# Point mutants of a minibinder against a ClpX-type ZB domain-containing protein

The starting design is an 85-residue helical minibinder that lays its second helix against the target, a ClpX-type ZB domain-containing protein from Pseudomonadota. All structures and outcomes here are computed predictions, and none has been measured.

Target sequence: MSNEHRSPPPPVIDAARVVSYAFVDDIPYCHVGSLFTDEAMIAQVPRLAIAVGLGAQPGPLVFHCDEEWISLGISDAETVEQAKQAIERIYPGVSERWIDTHVTLEEALAYYDSETAGLKCSFCGKRPFEVEGLIEAPAATICRSCVEEFYGDFQFDGEDEVGN

Starting design: GLELPADVELSDEERELWAELNARYDSSPLLQRELRKIVSSYIFEMGDIASFAGEKSPEEVEADERRAHEKFARKVRDLYERVFR

Modelled complex:
């Protein structure tokens, strides 16, 4: 529509479903700390996303993002409301700017699968965010957990109790 | 691998758990994601404590720092149990 329109985030950032986001590039920054990055300490960012990991048991994450929604740093909270309260201390006024995405888990997984070309372990069906690594072969893909389980199944029964 | 934050207070046992997790880092998308989250959250929390330290007593600041260290350690232990069962 307008060149003034800021682009929304993708439905998934770093294997987490975005549930809410805000543009904060015009809000005074009230934090002297730093965000974790590979190369530089970053204080203020233009964009924030609150997301829930696609894997089991994550609390909400806050992605501190550049203008292209690349995550420059991550913080967490126990609840979405607590995340918003903490961010209000840092970007006063942000509470009036949160935009809910309404992205469902099903929609987020479809996006994730599209971005990863449907990559999954051929043996357990787990996605890359659920596993410690994937080994790809021409006919199949296998995760570390499946390799370890099958190795155990093939081990010799050297402490055999059958003779009793 | 991912470097352990220099100022975090971990027991010898917890440092060993970190080292075992980090040894798998380069070959594990799970660990790359989860360890980065743990470190990033800690650095952000310590920055937040420092930013608002002037509004608190020294005892309150020290308690906040201790809580941040304990939270980091708990996340490392929980991740270790998730990975190594």
């Amino acid at each position: 529509m307008s060149n003034e329109h800021r682009s929304p985030p993708p439905p998934v950032i770093d294997a987490a479903r975005v549930v809410s986001y805000a543009f904060v590039d015009d809000i005074p920054y009230c934090h002297v700390g730093s965000l974790f990055t590979d190369e530089a300490m970053i204080a203020q960012v233009p964009r924030l996303a609150i997301a829930v990991g696609l894997g089991a048991q994550p609390g909400p994450l806050v992605f501190h993002c550049d203008e292209e929604w690349i995550s420059l740093g991550i913080s967490d909270a126990e609840t979405v409301e607590q995340a918003k309260q903490a961010i209000e201390r840092i970007y006063p006024g942000v509470s009036e700017r949160w935009i809910d995405t309404h992205v469902t888990l099903e929609e987020a997984l479809a996006y994730y699968d599209s971005e990863t070309a449907g990559l999954k372990c051929s043996f357990c069906g787990k996605r890359p965010f659920e596993v410690e690594g994937l080994i790809e072969a021409p006919a199949a893909t296998i995760c570390r957990s499946c390799v370890e389980e099958f190795y155990g199944d093939f081990q010799f029964d050297g402490e055999d109790e059958v003779g009793n | 691998g991912l470097e352990l934050p220099a100022d975090v207070e971990l027991s010898d046992e917890e440092r060993e758990l970190w080292a075992e997790l980090n040894a798998r880092y380069d070959s594990s998308p799970l660990l790359q994601r989860e360890l980065r989250k743990i470190v990033s959250s800690y650095i952000f929390e310590m920055g937040d404590i420092a930013s608002f330290a002037g509004e608190k007593s020294p005892e309150e600041v020290e308690a906040d720092e201790r809580r941040a260290h304990e939270k980091f350690a708990r996340k490392v232990r929980d991740l270790y149990e998730r990975v190594f069962r």

Along helix 2, binder K37, S40 and S41 meet a target strand at I74, while binder F44 sits among target H31, L35, H64, S75 and I90. Farther along, binder D48 and S51 reach the target loop containing H31 and V32. The flanking helices add salt bridges, from binder R24 to target E132 and E148 and from binder K75 to target D76. Every mutation is in the binder, and each mutant is built on and compared with the current lead, initially the starting design.

## 1. G47S

G47S is predicted to be deleterious. The glycine in helix 2 only grazes target H31, V32 and G33, and the serine mutant cannot be placed reliably. The loop may leave little room for a side chain, and G47 is retained.

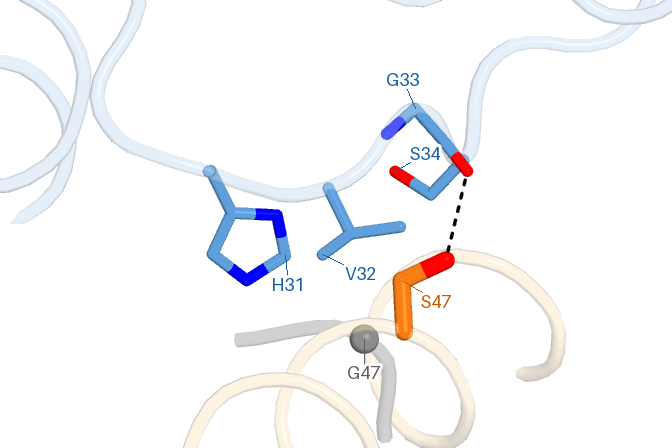
G47S beside target H31, V32, G33 and S34, with the old residue in gray, the new one in orange and target residues in blue. Dashes in these pictures mark polar contacts in a single prediction; only those that persist from model to model count as bonds in the text.

## 2. A6D

A6D is predicted to be neutral and is not carried forward. Neither residue at this binder loop position makes a lasting target contact, which probably explains the tolerance. Elsewhere, binder P29 loses contact with target G133 at no evident cost.

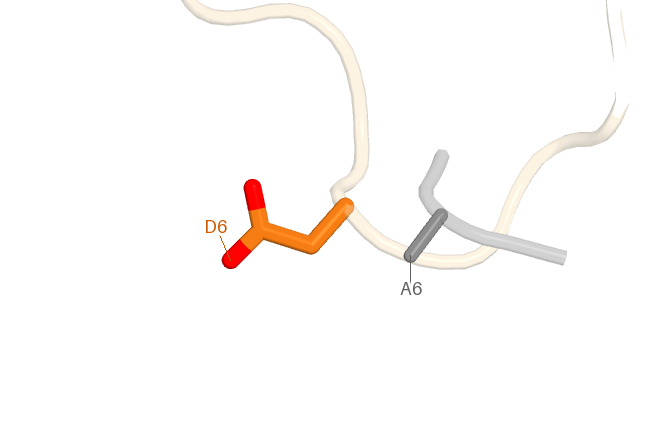
A6D, with no target residue close enough to draw.

## 3. S40F

The S40F mutant is a poorer predicted binder. In the current lead, this helix 2 serine rests against target F36 and hydrogen-bonds to the backbone of target I74. Phenylalanine removes the hydroxyl and adds considerable bulk, but the mutant's placement is too uncertain to show which matters.

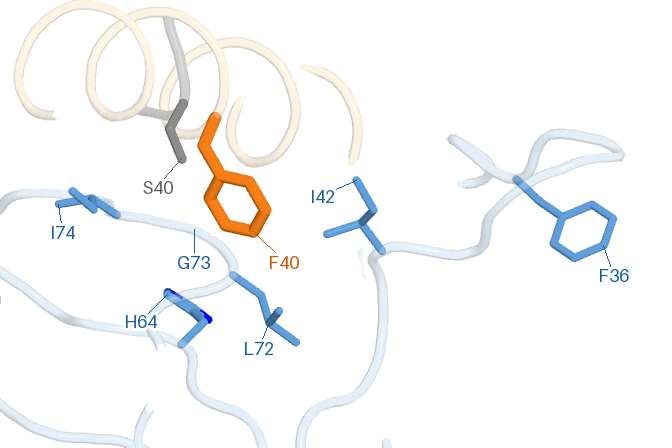
S40F among target F36, I42, H64, L72, G73 and I74.

## 4. P29S

P29S leaves predicted binding about the same. At the start of helix 2, the proline's contact with target G133 gives way to a hydrogen bond between the serine's backbone and that of target E132. Binder S40 also loses contact with target F36. These changes may offset one another, and proline stays.

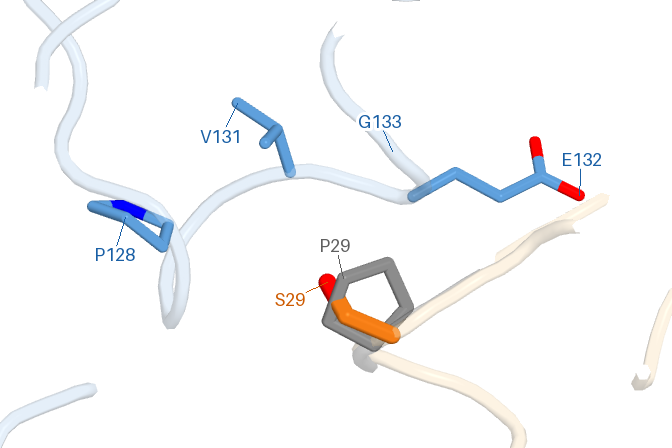
P29S near target P128, V131, E132 and G133.

## 5. S40A

S40A brings a predicted loss. Alanine lacks the hydroxyl with which serine can bond to the backbone of target I74, and no dependable bound arrangement emerges. The current lead may therefore rely on that hydrogen bond.

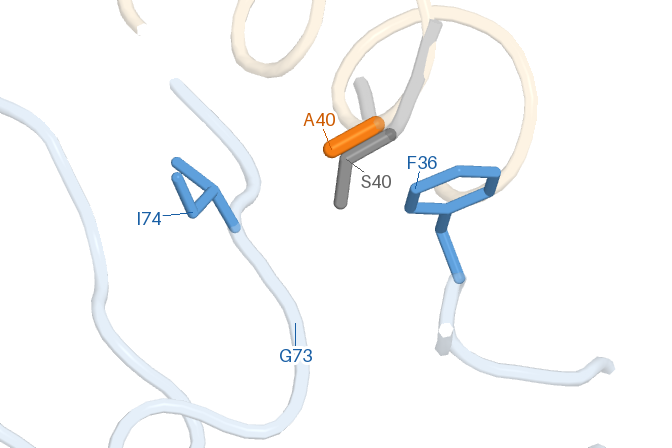
The S40A mutant laid onto the earlier design's pose, with target F36, G73 and I74.

## 6. S41T

S41T is predicted to be deleterious. The helix 2 serine shares a backbone-to-backbone hydrogen bond with target I74, whereas the threonine mutant has no well-defined position on the target. Threonine has the same backbone groups, so the contacts do not explain the loss.

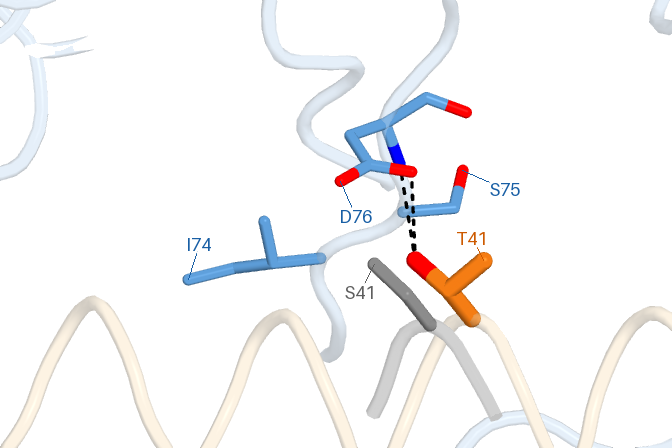
S41T beside target I74, S75 and D76.

## 7. S51T

The S51T mutant is a better predicted binder. Late in helix 2, threonine preserves the serine's hydrogen bond to the backbone of target V32 and adds packing against target H31. Its extra methyl group plausibly improves the fit to this loop, although binder P29 and D48 stop packing against target G133 and H31, respectively. This mutant becomes the current lead.

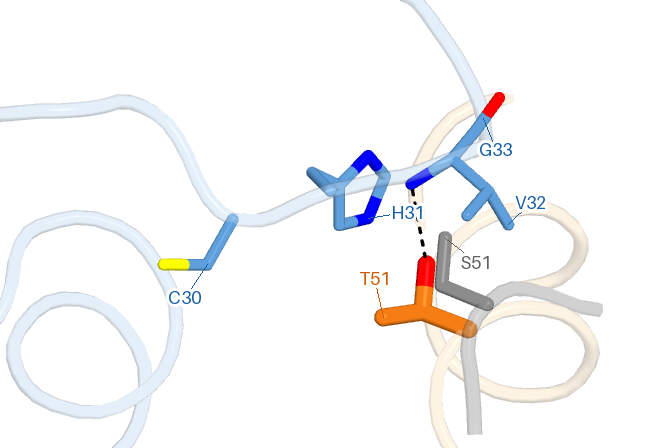
S51T with target C30, H31, V32 and G33.

## 8. G47H

G47H produces a predicted loss. Where glycine only brushes the target loop, histidine presses against its H31, G33 and S34 and hydrogen-bonds to its V32 backbone. Binder V83 also gains contact with target E132. More contacts need not mean a better fit: taken with G47S, the result suggests that the helix sits best against this loop with glycine.

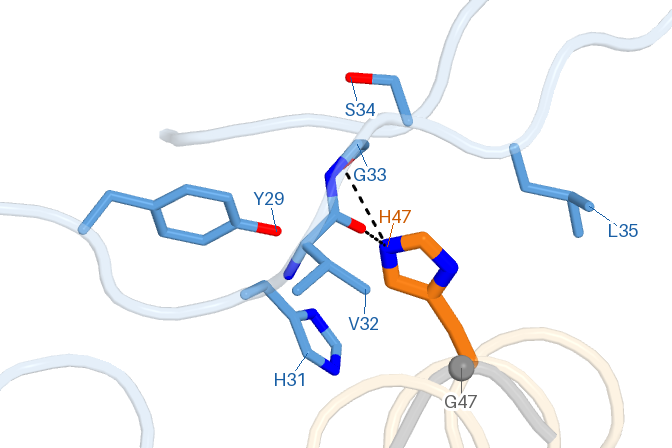
G47H among target Y29, H31, V32, G33, S34 and L35.

## 9. K37R

K37R yields a large predicted gain. Both residues lie against target L61 and I74 from helix 2, but arginine also hydrogen-bonds to the backbone of target D14. Binder S41 now packs against target I74 as well. Since the charge is unchanged, the benefit probably reflects the longer reach and additional hydrogen-bond donors of arginine. K37R joins S51T in the current lead.

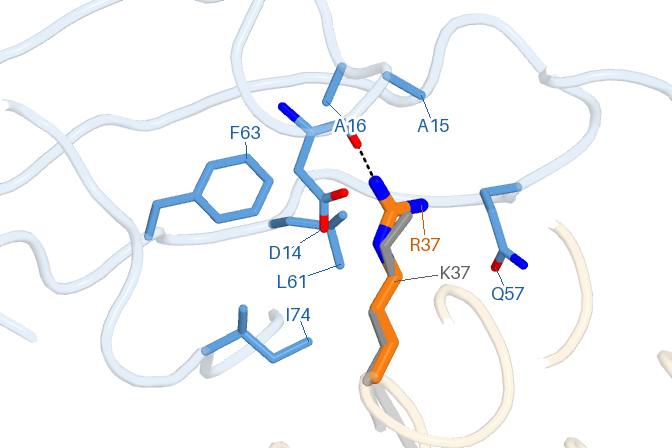
K37R with target residues including D14, A15, L61 and I74.

## 10. T51Q

T51Q is predicted to be strongly deleterious. Glutamine touches target H31 and V32, but its hydrogen bond goes to the backbone of H31 instead of V32. Binder S40 replaces S41 in packing against target I74, and binder R24 loses its packing against target E132. The longer side chain may shift the binder on a loop better matched to threonine, which is retained.

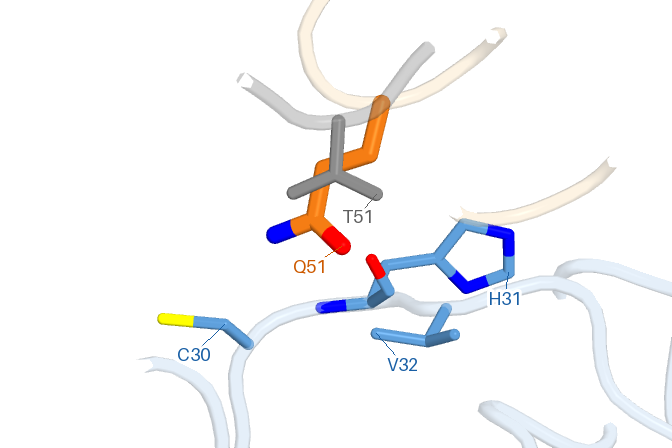
T51Q beside target C30, H31 and V32.

## 11. S40F

On the K37R+S51T background, S40F gives a poorer predicted binder. The ring contacts target M41, H64, G73, I74 and S75, but the serine's hydrogen bond to the target I74 backbone disappears. Binder R33 gains hydrogen bonds to the backbones of target D14 and A15, while binder R24 loses its salt bridge to target E132. Accommodating the ring appears to rearrange the wider interface at a net cost.

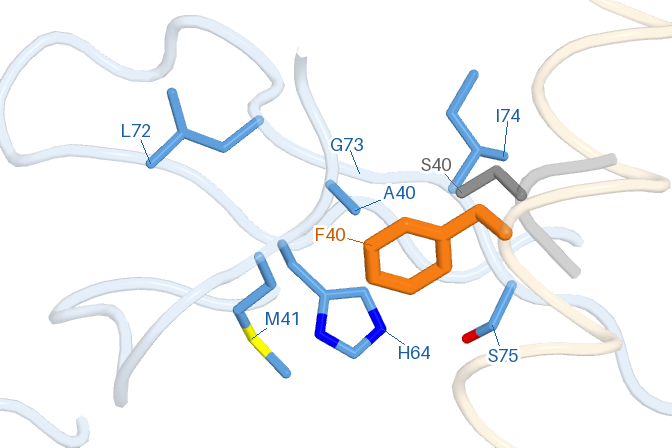
S40F with target residues including M41, H64, G73, I74 and S75.

## 12. S41I

S41I is predicted to be beneficial. Serine packs only against target I74, whereas isoleucine covers target I74, S75 and D76 and forms a backbone-to-backbone hydrogen bond with I74. Binder S40 gains packing against target I74, and binder K71 forms a salt bridge with target D76, although the like-charged binder E45 also approaches that aspartate.

A larger nonpolar surface probably suits this strand. Branching alone is an unlikely explanation, since threonine is also branched, though it is tested on an earlier background. The current lead becomes K37R+S41I+S51T.

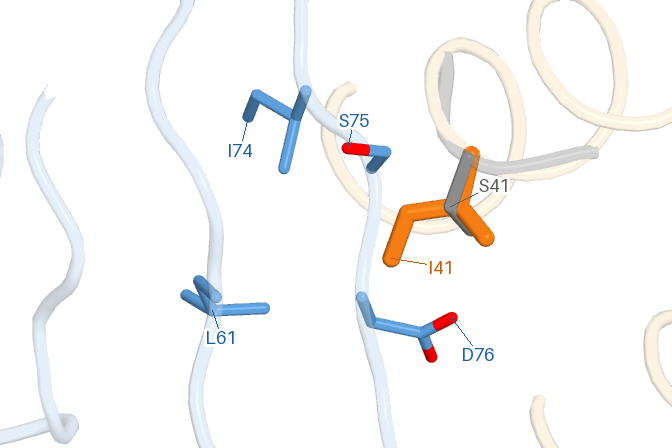
S41I with target L61, I74, S75 and D76.

## 13. R36H

R36H makes no appreciable predicted difference. This helix 2 arginine forms a salt bridge with target D38 in the starting design but scarcely reaches it in the current lead. Histidine leans against target F36 instead, apparently exchanging one minor contact for another, and is not adopted.

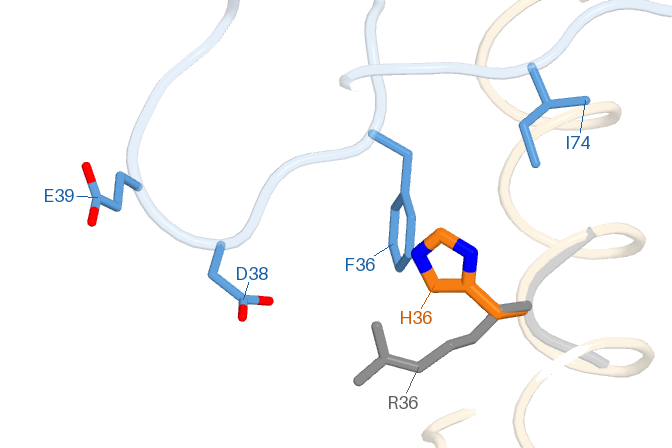
R36H near target F36, D38, E39 and I74.

## 14. S40A

On the K37R+S41I+S51T background, S40A is predicted to be neutral. Alanine keeps the packing against target I74 and adds contact with target F36, while binder positions 40 and 41 both lose their hydrogen bonds to the target I74 backbone. The contrast with mutant 5 suggests that the accumulated mutations make serine less necessary, although none can be singled out. The current lead keeps S40.

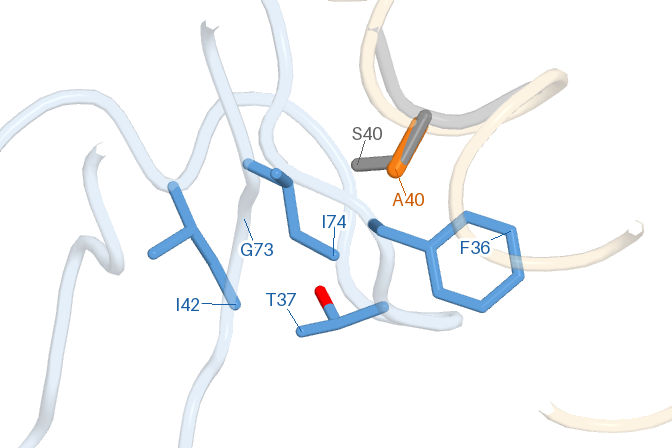
S40A among target F36, T37, I42, G73 and I74.

## 15. I41R

I41R causes a large predicted loss. Arginine still touches target I74 and D76 and forms a salt bridge with the latter, but gives up the backbone hydrogen bond to target I74 and the contact with target S75. Binder R33 and S40 also lose packing against target F129 and I74, respectively. The new charge pair seems unable to replace the close fit of isoleucine, which stays.

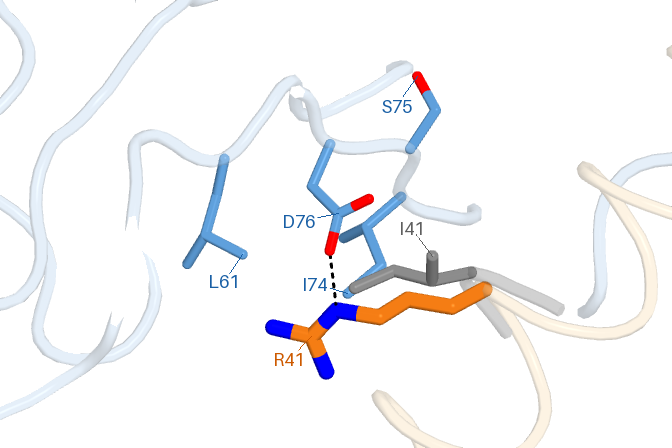
I41R beside target L61, I74, S75 and D76.

## The final design and what the target favors

The best design overall is K37R+S41I+S51T, a far better predicted binder than the start, with a confidently modelled interface.

Final design: GLELPADVELSDEERELWAELNARYDSSPLLQRELRRIVSIYIFEMGDIATFAGEKSPEEVEADERRAHEKFARKVRDLYERVFR

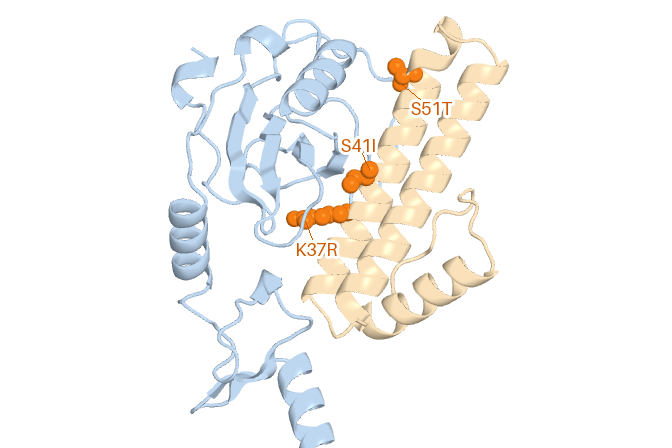
The whole final complex, with the target in pale blue, the binder in pale orange and the side chains of binder R37, I41 and T51 as orange spheres.

The predictions favor a helix fitted closely to the target's I74–D76 strand and H31–G33 loop. At binder position 37 they favor arginine, which lies against target L61 and I74 while reaching the target D14 backbone. Position 41 does best with nonpolar isoleucine along the strand, and position 51 with threonine, which combines short-range hydrogen bonding with packing against the loop. Binder positions 40 and 47 favor small residues: glycine at 47 and serine at 40, where alanine is tolerated on the final background.

In the final model, binder F44 and F52 supply aromatic packing around target I90. Binder R24 pairs with target E132 and E148, and binder K71 and K75 with target D76, although no mutant tests these positions. The predictions argue against added bulk at binder positions 40 and 47, threonine or arginine at 41, and glutamine at 51, even where the new side chain offers extra contacts or a salt bridge.